Design review of a nanobody against a desulfoferrodoxin iron-binding domain

This site asks a binder to cover a polar, largely loop-built surface where lysines, acidic side chains and histidines lie close together with little hydrophobic area between them. Burying such groups costs them their water, so an interface must supply suitable partners in return. The target is the desulfoferrodoxin ferrous iron-binding domain-containing protein of Alexandrium catenella, possibly a single domain of it. All structures and binding effects here are computed rather than measured, and may be mistaken.

Target sequence: MGELGSSEPPFAEWEAKGVFEASDEGKWAGKSAKHVPVITSSGGGKVSVNVPHVMEPDHYITSIWIKDEAGKVLDHKMLKPEDGAASADFTVAVGATITAFEQCNQHDVWKSGVFSVE

Starting nanobody: EVQLQASGGGLVQAGGSLRLSCAASGRTLSYYNTAWFRQAPGKEREFVTAISDNGDSTSYTDSVKGRFTISRDNAKNTVYLEMNSLKPEDTAVYYCATSDFSGTVDLRSESTWDYWGQGTQVTVSS

Modelled complex:
């Protein structure tokens, strides 16, 4: 979608099809361990979001985004299979509370639990 | 391009043996659980066996226990089904399928398995 089609990815449209999590896998029984994003903090507001998932041309994590408590998207990273790992680094305010999201091209959107940034 | 290639089928006498192979390209099988299903003429496709992504766990339908063995060779990106003491009722098209689930799921449900290969015919004559 080059410059002419550039806009924020359609996160809301993807989320409307279902957002799954460790406590509610919905139709995706058994898939949370490989789809739920994992957030780690290295201090100073720096966080890394990792999805323990394959990055193959037909089966990969297309994007990672983070939201604040109000549901506002704070930042995102678009991914390609060639990236090799489903990972994104972000910087947010120390003490912020965030939730991480990802979309799998085959298994819908998954979210983490709430995370307090150090 | 992803392909799961099931092969090794053929015609065999009752009591005989066959080894089926499910070889993958474009997909690394050590990241996936793999299953064999089979479909006899006029019947629904049914679960036969599965092996976990790391190979530590296997499951077999009752009618094949002790006769069939599933295994994997990650260096060859291939899952095998060794079939011994074959019976005419084992006659079917055999399919391999993969899924990235963890933990307890309904292995017998086709919806548990995300990607399916083409089948290979096994015919057991009396």
């Amino acid at each position: 979608m080059g410059e002419l089609g550039s806009s924020e990815p359609p996160f809301a449209e993807w989320e409307a099809k279902g957002v799954f999590e460790a406590s509610d896998e919905g139709k995706w029984a058994g898939k949370s361990a490989k789809h739920v994003p994992v957030i780690t903090s290295s201090g100073g507001g720096k966080v890394s979001v990792n999805v323990p998932h394959v990055m193959e041309p037909d089966h990969y994590i297309t994007s990672i985004w983070i939201k604040d408590e109000a549901g506002k998207v704070l930042d995102h990273k678009m991914l390609k299979p060639e990236d090799g790992a489903a990972s994104a680094d972000f910087t947010v305010a120390v003490g912020a509370t965030i939730t991480a999201f990802e979309q799998c091209n085959q298994h819908d959107v998954w979210k983490s639990g709430v995370f307090s940034v150090e | 391009e992803v392909q799961l290639q099931a092969s090794g089928g053929g015609l065999v006498q009752a009591g005989g043996s066959l080894r089926l192979s499910c070889a993958a390209s474009g997909r690394t099988l050590s990241y996936y659980n793999t299953a064999w299903f089979r479909q006899a003429p006029g019947k629904e496709r049914e679960f036969v066996t599965a092996i976990s992504d790391n190979g530590d766990s296997t499951s077999y339908t009752d009618s094949v226990k002790g006769r069939f063995t599933i295994s994997r060779d990650n260096a060859k990106n291939t899952v095998y089904l060794e079939m011994n003491s074959l019976k005419p009722e084992d006659t079917a098209v055999y399919y391999c399928a993969t899924s990235d689930f963890s933990g307890t799921v309904d292995l017998r449900s086709e919806s548990t398995w995300d990607y399916w290969g083409q089948g290979t015919q096994v015919t057991v004559s009396s």

Numbering runs sequentially along each chain, not by an antibody scheme. At the start, the binder's CDR1 lies along the target's Val54, Glu56, Asp58 and His59, while CDR3 meets its Ala29, Gly30, Lys31 and His107. Each round is compared with the parent sequence, the best design up to that point.

Round 1 makes the swap Y32N in CDR1, where the binder's Tyr32 lies against the target's Glu56 and His59 and hydrogen-bonds to both. Binding-wise, the variant is predicted to be impaired. It has no reliable placement on the target. Asparagine can form hydrogen bonds, but probably lacks the reach and flat surface of tyrosine.

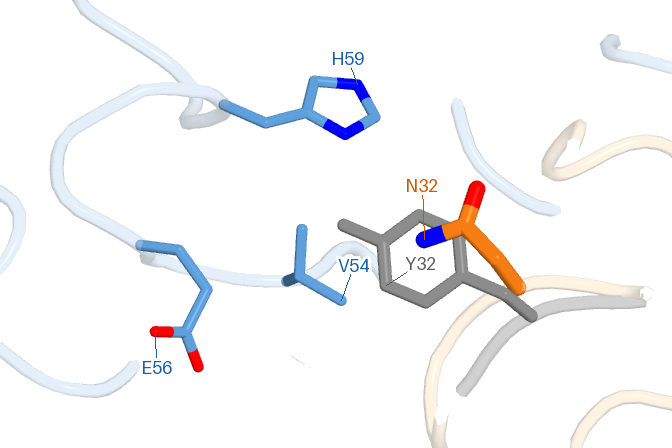
Y32N near the target's Val54, Glu56 and His59, with the old side chain gray, the new one orange and target residues blue. Each close-up shows one of several predicted models, with close polar atoms joined by dashes; the text goes by what most predictions agree on, which may be fewer bonds.

Round 2 tries Y32F, removing only the hydroxyl from that same contact with Glu56 and His59. The substitution is expected to reduce affinity. Again the binding geometry is uncertain, and the implication is that a ring needs its polar tip to suit these neighbors.

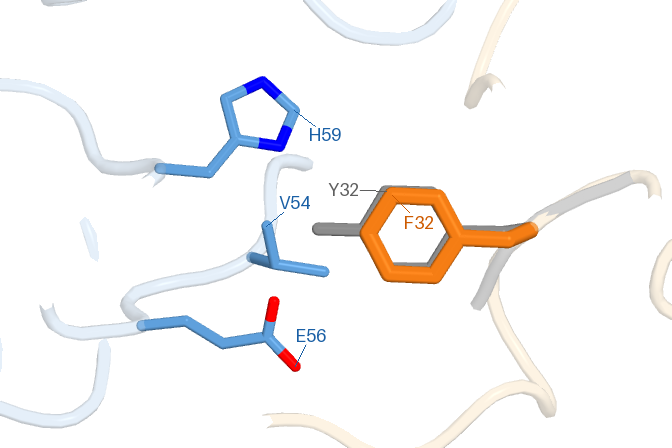
Y32F laid onto the parent's pose, beside the target's Val54, Glu56 and His59.

Round 3 introduces F101Q in CDR3, where Phe101 rests on the target's Gly30. The affinity prediction goes down. No dependable pose emerges. Glycine leaves its backbone exposed, and a flat ring plausibly covers it better than a flexible amide does.

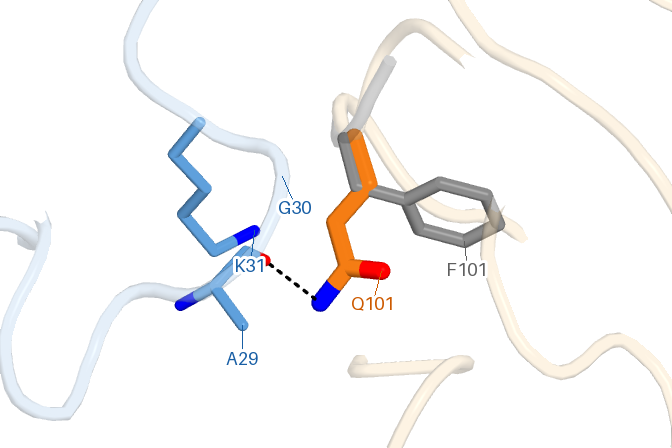
F101Q with the target's Ala29, Gly30 and Lys31.

Round 4 tests D100N. Asp100, in CDR3, forms a salt bridge with the target's Lys31 and touches His59. The variant gives a predicted loss of affinity. Its contacts cannot be assigned with confidence, but since asparagine keeps nearly the same shape, the missing charge is the likely cause.

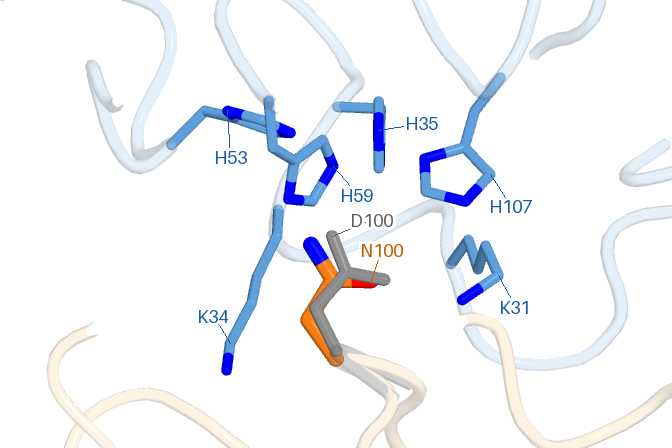
D100N laid onto the parent's pose, among target residues including Lys31 and His59.

Round 5 makes S102D in CDR3, where Ser102 shares a main-chain hydrogen bond with the target's Gly30. Modelled binding is improved. Asp102 keeps that bond, contacts the target's Ala33 and Lys34, and forms a salt bridge with Lys34. The gain probably comes from putting a carboxylate near the lysine without disturbing the backbone. S102D enters the parent sequence.

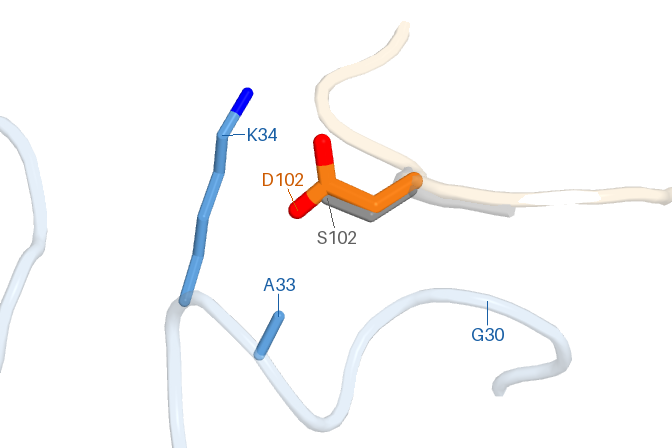
S102D with the target's Gly30, Ala33 and Lys34.

Round 6 repeats D100N on this new parent, in which Asp100 still pairs with the target's Lys31 and touches His59. The substitution lowers predicted affinity. The pose is once more unresolved, suggesting that the acid at 102 cannot stand in for the one at 100.

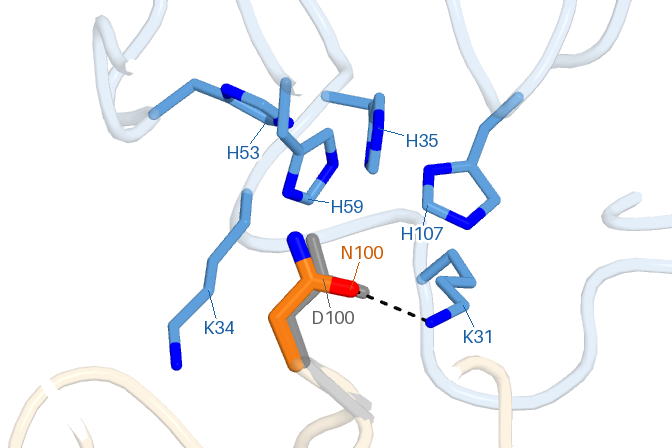
D100N among the target's Lys31, Lys34, His35, His53, His59 and His107.

Round 7 tries G26A in CDR1, where Gly26 only grazes the target's Glu56 and Asp58. Computed affinity moves up. Ala26 is just as peripheral, brushing Glu56 and Pro57, but contacts shift elsewhere. The binder's Tyr31 now lies against the target's Lys34 and His53, and its Tyr115 against His59, while Asp100 leaves His59 and Asp102 loses its salt bridge. The direct contacts do not explain the gain, though alanine may restrain the loop in a useful shape. G26A is carried forward.

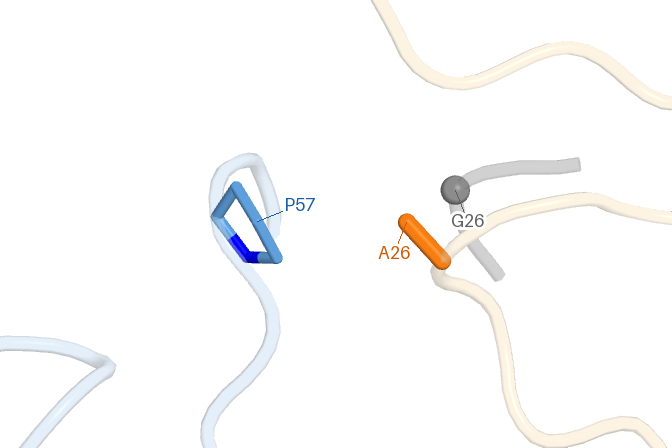
G26A beside the target's Pro57.

Round 8 introduces Y31H in CDR1. Tyr31 contacts the target's Lys34, His53 and Val54, and its backbone hydrogen-bonds to Lys34. The prediction is near parity. His31 keeps only the Val54 contact, and the binder's Arg27 and Tyr115 lose their packing with Glu56 and His59, respectively. In exchange, Arg27 hydrogen-bonds to the target's Gln106, the Asp100 backbone bonds to Lys34, and Asp102 regains its salt bridge. These changes seem to cancel, and the parent stands.

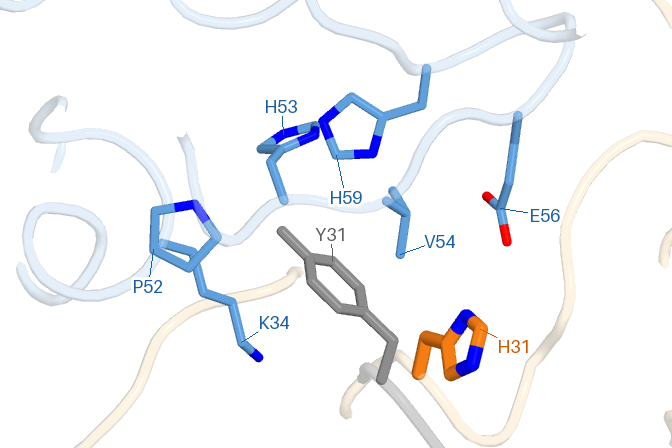
Y31H among target residues including Lys34, His53 and Val54.

Round 9 tests D114G in CDR3. Asp114 forms a salt bridge with the target's Lys31 and both touches and hydrogen-bonds to His107. In the model, binding is impaired. Gly114 makes no lasting contact with the target, so the lost carboxylate interactions are the natural explanation, perhaps compounded by a looser loop.

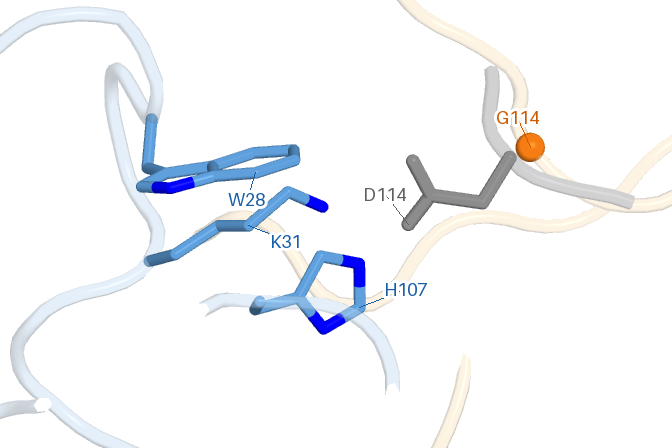
D114G with the target's Trp28, Lys31 and His107.

Round 10 makes Y32H, replacing the tyrosine that bonds to the target's Glu56 and His59. The substitution is predicted to reduce affinity sharply. No trustworthy pose results. Histidine is both aromatic and polar, but may be too short to reach where the tyrosine hydroxyl does.

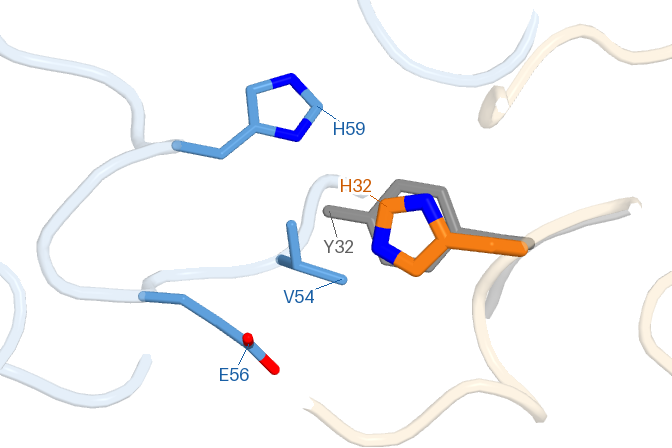
Y32H with the target's Val54, Glu56 and His59.

Round 11 tries Y32L at the same contact with Glu56 and His59. Expected affinity falls steeply. The placement is again uncertain. Leucine offers neither a ring nor a hydrogen-bonding group, and taken together the swaps here suggest that tyrosine's length, ring and hydroxyl work as a unit.

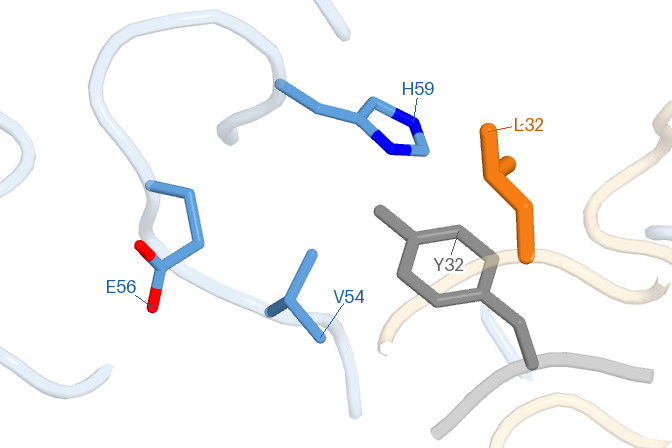
Y32L with the target's Val54, Glu56 and His59.

Round 12 introduces D100S, where Asp100 now holds just its salt bridge to the target's Lys31. The variant shows a large predicted loss. The model cannot settle on a bound arrangement. Serine is neutral, like asparagine, which strengthens the inference that this position needs a negative charge.

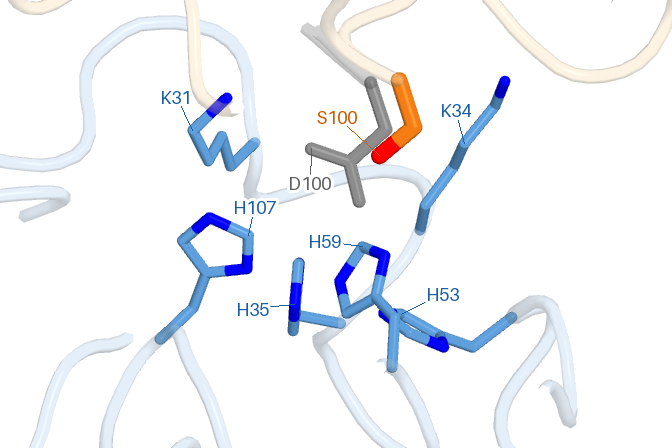
D100S among target residues including Lys31, Lys34 and His59.

Round 13 tests Y31F, taking the hydroxyl off the ring that lies against the target's Lys34, His53 and Val54. Binding-wise, the variant is predicted to be improved. Phe31 retains all these contacts and the backbone bond to Lys34, and the Asp102 salt bridge returns. Unlike that of Tyr32, this hydroxyl had no evident partner, so removing it may spare the cost of burying a polar group. Y31F joins the parent sequence.

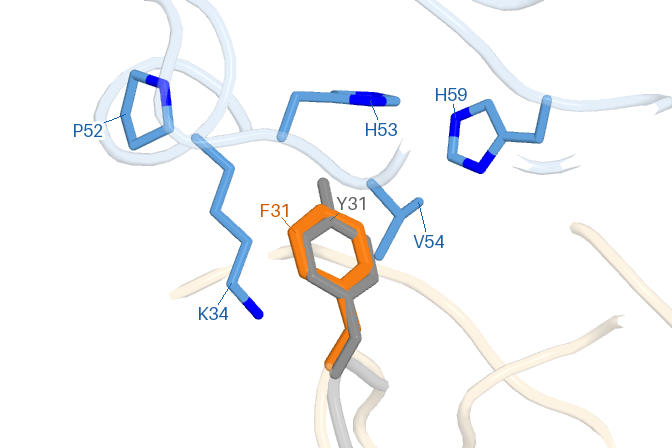
Y31F among target residues including Lys34, His53 and Val54.

Round 14 makes D114E, lengthening the acid that pairs with the target's Lys31 and hydrogen-bonds to His107. The substitution enhances computed affinity. Glu114 keeps both interactions and sits against His107, although Asp102 loses contact with Ala33 and the binder's Tyr115 gives up a hydrogen bond to His59. The extra methylene may let the carboxylate reach its partners more comfortably. D114E is kept.

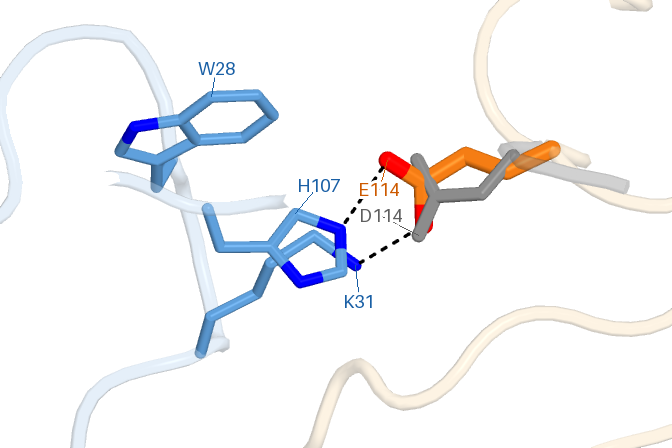
D114E with the target's Trp28, Lys31 and His107.

Round 15 tries F31L, replacing the ring that spans the target's Lys34, His53 and Val54. Predicted affinity drops a long way. Leu31 touches only Val54 and loses the backbone bond to Lys34. New contacts from the binder's Tyr32 to Val54, Asp102 to Ala33 and Tyr115 to His59 evidently do not make up for it. Since histidine was tolerated here, a flat ring seems to matter more than hydrophobicity alone.

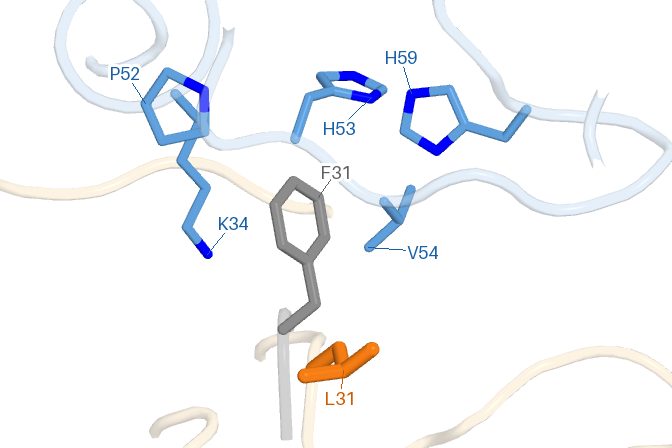
F31L among target residues including Lys34, His53 and Val54.

Round 16 introduces E114I, where Glu114 engages the target's Lys31 and His107. The variant gives a large loss in modelled affinity. It has no credible pose. Isoleucine supplies bulk but can form neither the salt bridge nor the hydrogen bond, which, together with the glycine result, points to the carboxylate as the essential feature.

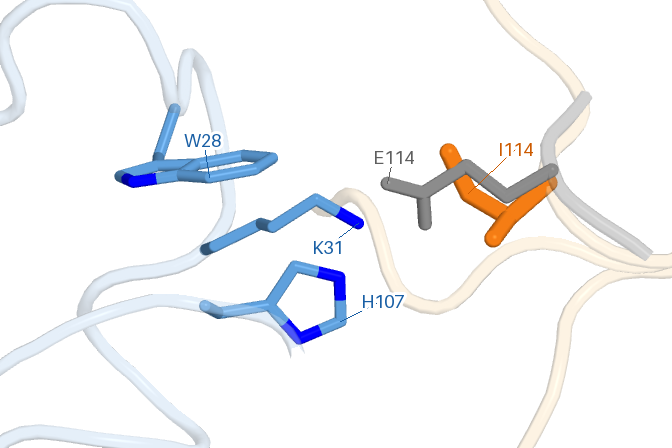
E114I laid onto the parent's pose, with the target's Trp28, Lys31 and His107.

Round 17 tests R27H in CDR1. Arg27 lies along the target's Glu56 and forms salt bridges with it and Asp58. Predicted binding is essentially unchanged. His27 hydrogen-bonds to Glu56, and the backbone of the binder's framework Val2 gains a bond to Asp58. These may compensate, or the salt bridges may have contributed little. The parent retains arginine.

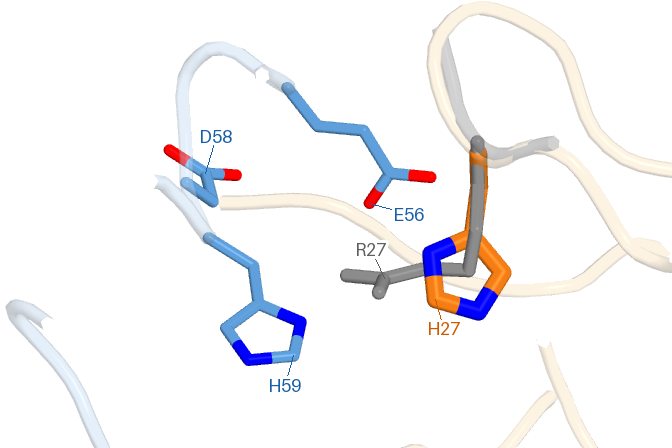
R27H with the target's Glu56, Asp58 and His59.

The best design overall is G26A/Y31F/S102D/D114E. It is predicted to bind far better than the starting nanobody, with moderate confidence in the modelled interface.

Final nanobody: EVQLQASGGGLVQAGGSLRLSCAASARTLSFYNTAWFRQAPGKEREFVTAISDNGDSTSYTDSVKGRFTISRDNAKNTVYLEMNSLKPEDTAVYYCATSDFDGTVDLRSESTWEYWGQGTQVTVSS

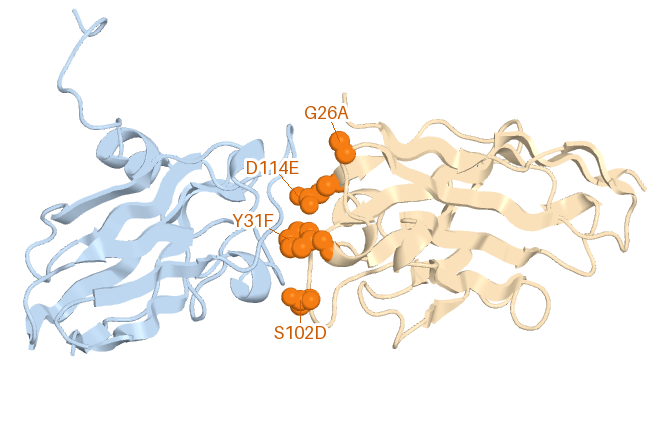
The final complex, with the target pale blue, the binder pale orange and side chains that differ from the start as orange spheres.

The predictions favor a binder that meets the target's lysines with acids. Aspartate at 100 and an acid at 114, preferably glutamate, serve Lys31, with the latter also engaging His107. Aspartate at 102 suits Lys34 while keeping the backbone bond to Gly30. Ring positions have distinct needs: tyrosine at 32 for the target's Glu56 and His59, phenylalanine at 31 across Lys34, His53 and Val54, and phenylalanine rather than glutamine at 101 over Gly30. At the margin, alanine is preferred to glycine at 26, and position 27 accepts arginine or histidine. The predictions argue against neutral side chains at 100 or 114, leucine in place of the ring at 31, and replacing Tyr32 even with a close relative.